Shaping a minibinder for a bacterial UPF0102 protein

A phenylalanine sits on a strand of the bacterial UPF0102 protein SAMN05216233_110141, forming a greasy patch with leucines from a helix and an isoleucine from a loop. This protein is our target, and a helical minibinder of 69 residues is modelled against that patch.

Target sequence: MSFARMRFGRRSEKRAARHLKRRGYRILAMNAVTPLGEIDIVAEDGETLVFVEVKARTTLLFGRPEEAVTRSKQATLARAALYWLKSRDALCRPARFDVVAIMAGGGASNVQVIENAFPIPIR

Starting binder: MSEEEREALKQALLSFLSYRLVRLMRQDLSEEERRRKREEYFREYEEIYREFGLEDFIPNLRRFVDRYR

Predicted structure:
Amino acid sequence: MSFARMRFGRRSEKRAARHLKRRGYRILAMNAVTPLGEIDIVAEDGETLVFVEVKARTTLLFGRPEEAVTRSKQATLARAALYWLKSRDALCRPARFDVVAIMAGGGASNVQVIENAFPIPIR
Amino acid sequence: MSEEEREALKQALLSFLSYRLVRLMRQDLSEEERRRKREEYFREYEEIYREFGLEDFIPNLRRFVDRYR
């Protein structure tokens, strides 16, 4: 990944986190690294644990939640999330995956939260 | 995979299933529709359990889902 793309990704993650806080999420971790992959944001929405992938886009596209995140990336994120749950002894709490799509421009209308964007991928 | 790892994986998978079941119970659906969805979720996770080598926990999965009747 180029240096410029990495820097833009971090700005988008910070924007996503601020937006999620305004929606009532509590941020537990940013850029959580596990042996099985990195999780952009780990948060709470009430009692639900939320594993968030942040997508920085130049335009918002119509699409299915799974089209926002490739199946390969969904699998990586799912494995990382399962590891995170095990390592934190966060048993029996509800959990889901969200996607936050960020457009350039910085306004709140340029942030889209796709709640429960995809299930555990196995197929 | 150790028994401890198998138990942790089982519990982590139930975390994602419980989110879906809780949402289902809050939806304004007939009991028939809700039962159909619960069975759909059960079959989905049964397949996940087989993929992860957790077949011996499928009876526990059934009991977990049935708690949301």

The target's phenylalanine is F97, and its companions are L82, L85 and I120. The binder's first helix covers them, while its second reaches target I122. Each mutant is made from the working design, meaning the best so far, and compared with it. Every structure here, and every gain, loss or tie, is computed rather than measured.

Mutant 1. Does L13I improve binding to the target? Result: yes, predicted binding improves. On the binder's first helix, leucine and isoleucine both rest against target L82 and I120. The contacts don't explain the gain, though isoleucine's earlier branch may fit this nonpolar surface better. L13I is kept.

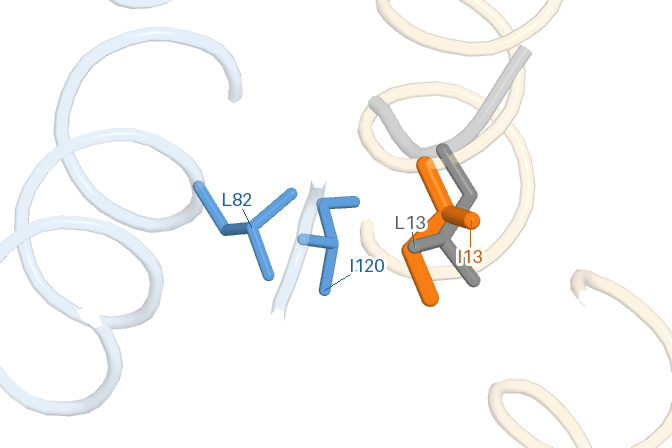
L13I beside target L82 and I120, with the old side chain gray, the new one orange and target residues blue. Only one of the repeated predictions is pictured each time, with dashes for its possible hydrogen bonds; only those that persist from model to model count as bonds in the text.

Mutant 2. Gain, loss or no change from R20E with F57K? Result: a predicted gain. On the first helix, arginine only grazes target P119, whereas glutamate hydrogen-bonds to target N116. Position 57, on the third helix, has no lasting target contact either way. Elsewhere, binder L9 picks up target K86, and binder S15 loses a hydrogen bond to the backbone of target L91. The new bond may help, but neither swap is tested alone. Both are kept.

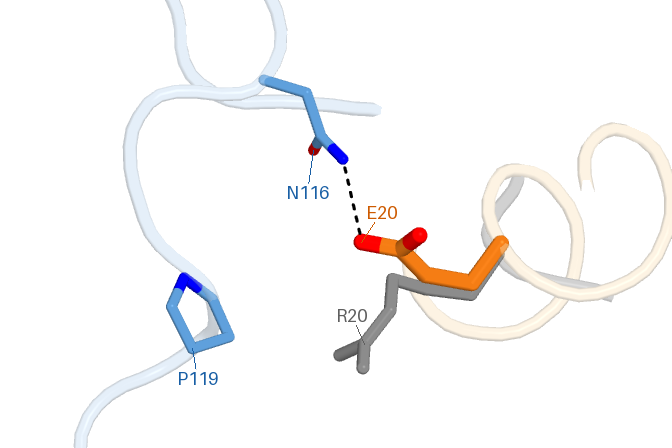
R20E with target N116 and P119.

Mutant 3. Any binding benefit from Y19V? Result: none, it is a large predicted liability. The first-helix tyrosine spreads across target T48, P94, R96 and N116. Valine reaches only P94 and A95, and binder L9 slips off target K86. This stretch of surface probably needs the reach of a broad ring, so Y19 stays.

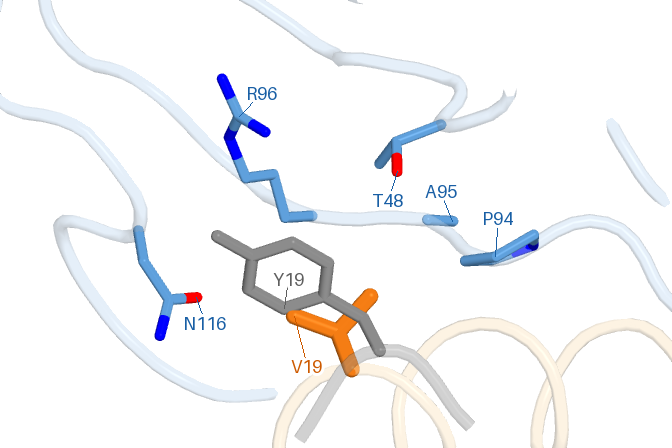
Y19V among target T48, P94, A95, R96 and N116.

Mutant 4. What does A12L do to binding? Result: predicted binding is sharply reduced. Alanine on the first helix tucks against target L82 and L85, and with leucine the binder has no reliable placement. The likely reason is that the two proteins sit too close here to admit more bulk, even greasy bulk.

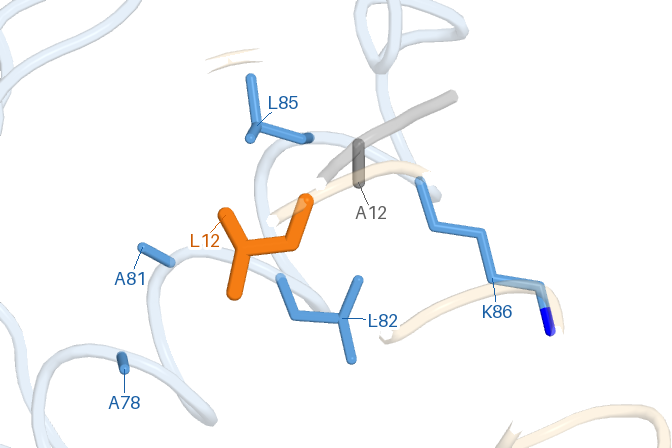
A12L facing target A81, L82, L85 and K86.

Mutant 5. Does S18W strengthen binding? Result: no, predicted binding gets much weaker. This first-helix serine just brushes target P94, yet tryptophan leaves the binding arrangement uncertain. A large ring may crowd the target's loop, so a light contact need not mean spare room.

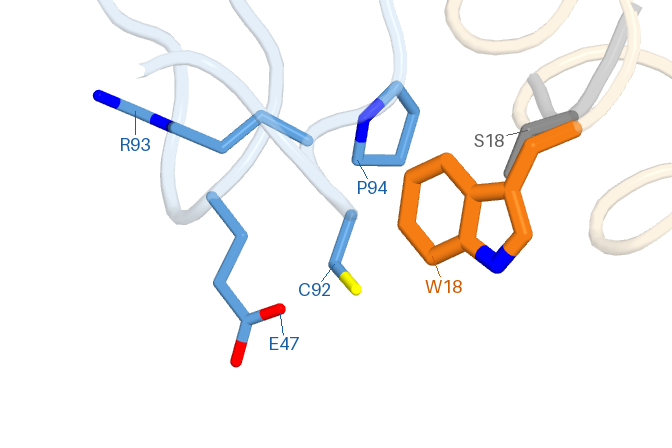
S18W overlaid on the earlier design's pose, near target C92, R93 and P94.

Mutant 6. Does F16M improve the fit at the interface? Result: no, modelled binding worsens greatly. From the first helix, phenylalanine nestles among target F51, L82, L85, A95, R96, F97 and I120. Methionine yields no dependable complex. It is also hydrophobic, which suggests that the pocket favors a flat, rigid ring over a flexible chain.

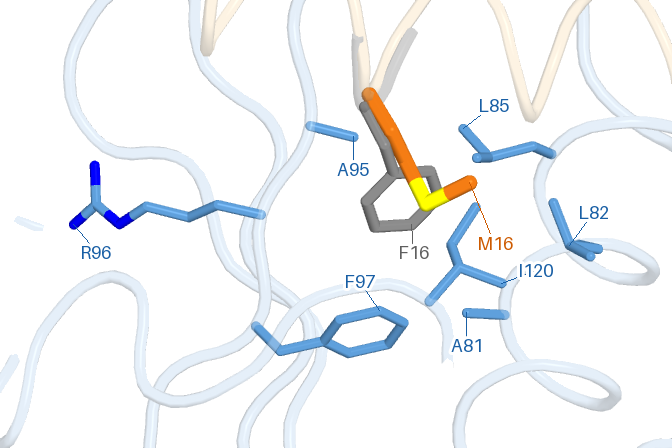
F16M placed on the earlier pose, among target L82, L85, F97 and I120.

Mutant 7. Does the version with I13E and S15Y bind better than the working design? Result: no, predicted binding declines steeply. Binder I13 leans on target L82. Nearby, binder S15 hydrogen-bonds to the backbone of target R93 and shares a backbone-to-backbone bond with target A95. The mutant cannot be placed with confidence. A charge against leucine or a bulky ring against the loop could each be responsible.

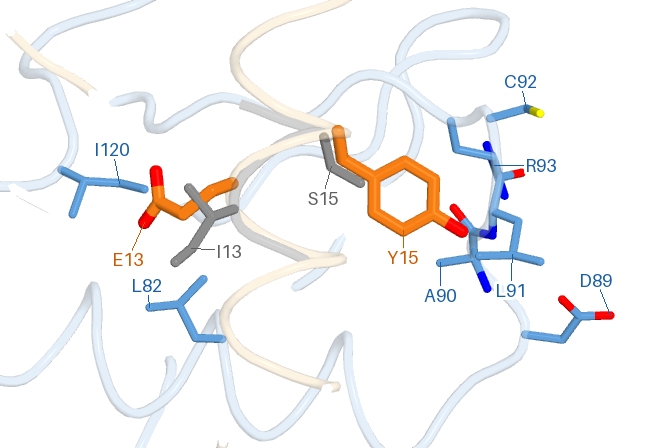
S15Y and I13E superimposed on the earlier pose, with target L82, L91, R93 and I120.

Mutant 8. Gain, loss or no change from S15V with I48S? Result: a large predicted loss. Valine replaces the serine that bonds to target R93's backbone, while the second helix gives up an isoleucine lying against target I120 and I122. No trustworthy pose emerges. Crowding at position 15 and lost nonpolar contact at 48 are both plausible, and this pair cannot separate them.

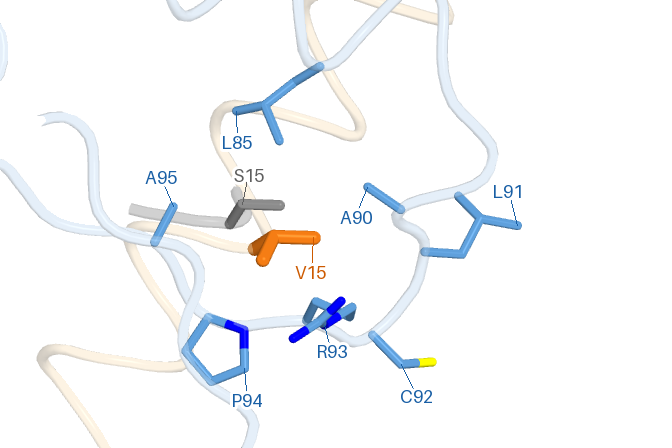
S15V set on the earlier pose, beside target L85, R93, P94 and A95.

Mutant 9. Any binding benefit from E44H? Result: yes, a large predicted benefit. Glutamate on the second helix only skims target P119 and I122. Histidine hydrogen-bonds to the backbone of target I120 and settles against I122. A ring with a polar group seems well suited to a loop that offers both nonpolar side chains and an accessible backbone. E44H joins the working design.

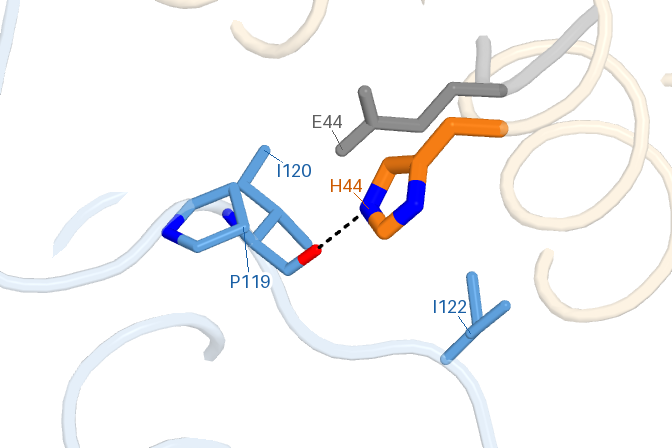
E44H next to target P119, I120 and I122.

Mutant 10. What is the consequence of S15D for binding? Result: greatly reduced binding is predicted. Serine's bonds to the backbone of target R93 and A95 give way to a complex too uncertain to read. Aspartate is larger, charged and normally unable to donate a side-chain hydrogen bond, so it probably sits badly near backbone carbonyls.

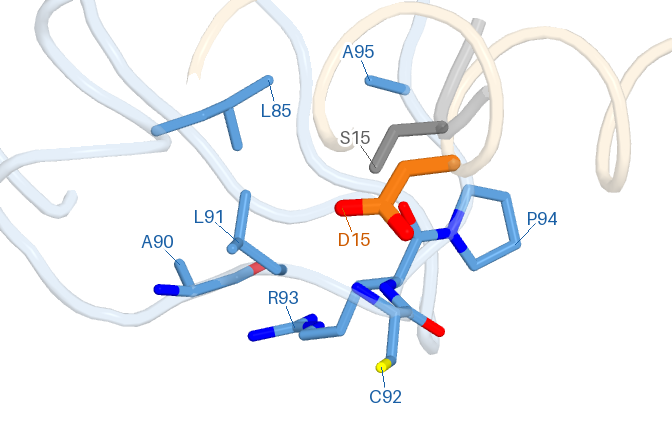
S15D overlaid on the earlier pose, near target L91, R93, P94 and A95.

Mutant 11. Does S15A strengthen binding? Result: no, predicted binding stays about the same. Alanine loses the hydrogen bond to target R93 but keeps the backbone-to-backbone bond with target A95. The hydroxyl therefore looks dispensable, and being small and uncharged may matter more here. The working design retains serine.

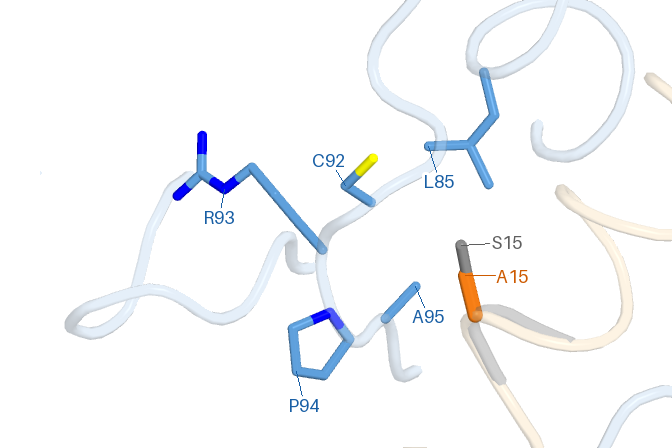
S15A with target L85, R93, P94 and A95.

Mutant 12. Does F52P make the two surfaces fit better? Result: no, computed binding is far worse. The second-helix phenylalanine presses against target R79 and L82, while proline holds no steady contact. Binder A8, L9 and A12 also lose their respective contacts with target K86, L82 and L85. Proline removes the aromatic ring and may distort the helix, which could explain why the effect spreads.

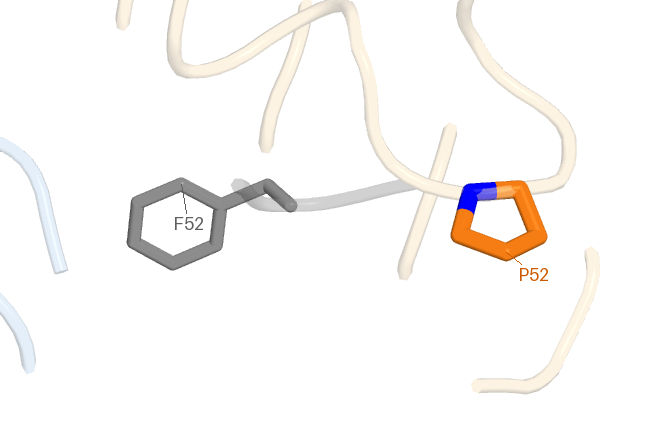
F52P with the old binder laid onto the new pose and no target residue near enough to draw.

Mutant 13. Compared with the working design, does F16E improve binding? Result: no, predicted binding falls a long way. The ring that fills the pocket around target L82, F97 and I120 is gone, and the binder finds no convincing position. Burying a carboxylate among nonpolar groups is probably too costly, since it must shed its water.

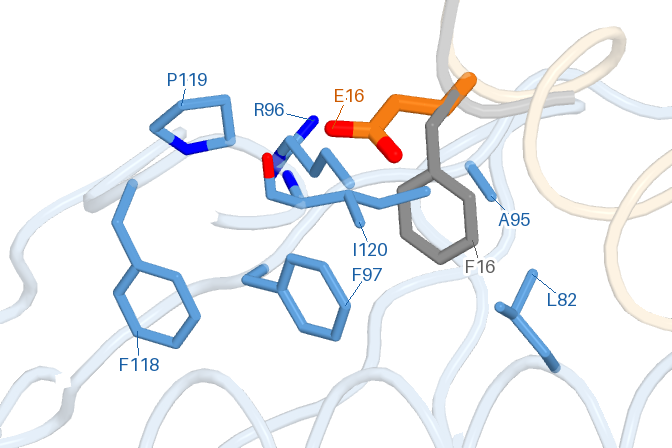
F16E placed on the earlier pose, amid target L82, R96, F97 and I120.

Mutant 14. Gain, loss or no change from H44Y? Result: essentially no predicted change. Like histidine, tyrosine bonds to the backbone of target I120 and lies against I122. It adds contact with target P119, to no evident advantage. Either polar ring appears to do the job, and H44 stays.

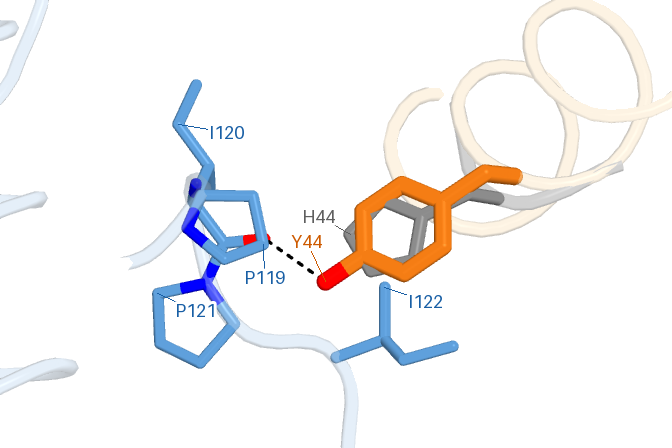
H44Y alongside target P119, I120, P121 and I122.

Mutant 15. Any binding benefit from A8F with E51L? Result: none, the pair is a large predicted liability. On the first helix, phenylalanine keeps alanine's contact with target K86 and adds target L91. On the second, glutamate lies along target R123 and hydrogen-bonds to its backbone, whereas leucine merely grazes target P121. Losing that hold may be the cost, though the swaps are not tested apart.

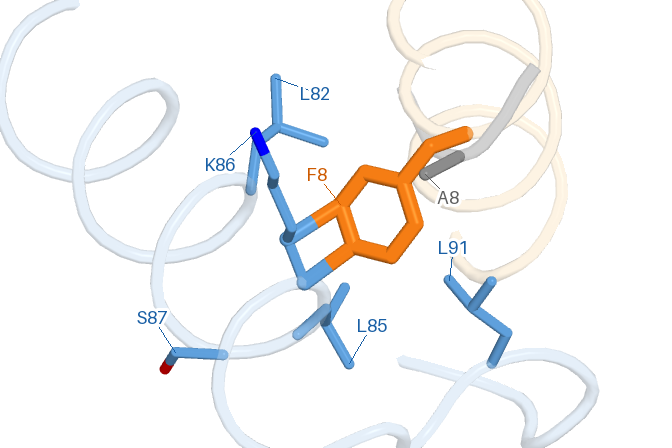
A8F near target L82, L85, K86 and L91.

Mutant 16. What do S15G and F16G together do to binding? Result: predicted binding is severely reduced. The binder loses both the hydroxyl that bonds to target R93 and the ring that meets target F97, and its placement becomes unreliable. An empty pocket would fit the other results at position 16, but adjacent glycines may also loosen the helix. Neither swap is kept.

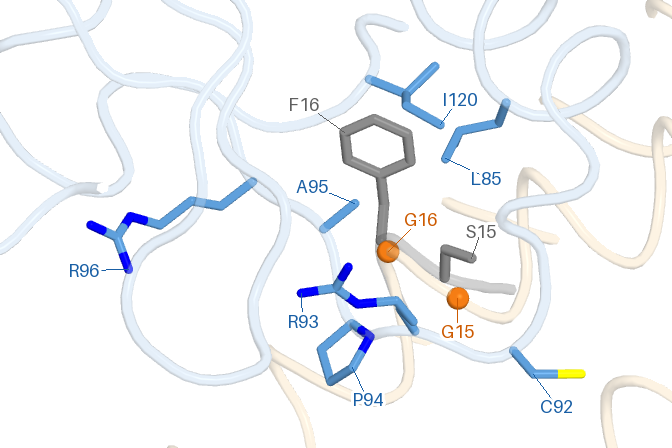
F16G and S15G superimposed on the earlier pose, with target L85, R93, A95 and I120.

The best design overall is mutant 9, carrying L13I, R20E, E44H and F57K. It is predicted to bind far better than the start, and its interface is modelled with confidence.

Final binder: MSEEEREALKQAILSFLSYELVRLMRQDLSEEERRRKREEYFRHYEEIYREFGLEDKIPNLRRFVDRYR

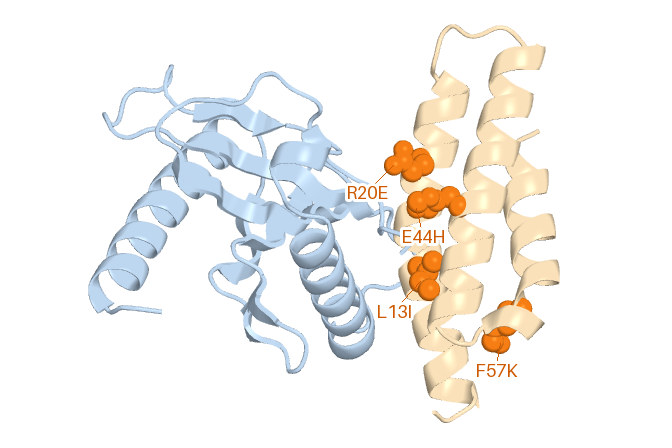
The whole final complex, with the target pale blue, the binder pale orange and side chains that differ from the start as orange spheres.

So what does this target want? On the binder's first helix, the predictions favor phenylalanine at 16 in the pocket by target F97, a broad tyrosine at 19 and isoleucine at 13. Small residues belong between them: alanine at 12, serine or alanine at 15, and serine at 18. Glutamate at 20 reaches target N116, though its benefit is seen only together with lysine at 57.

On the second helix, they favor a hydrogen-bonding ring at 44, histidine or tyrosine, against the target's I120 loop, and phenylalanine at 52 against target R79 and L82. Binder I48 and E51 look worth keeping, on the weaker evidence of paired swaps. The predictions argue against bulk at 12 or 18, negative charge at 15 or 16, losing the ring at 16 or 19, and proline at 52.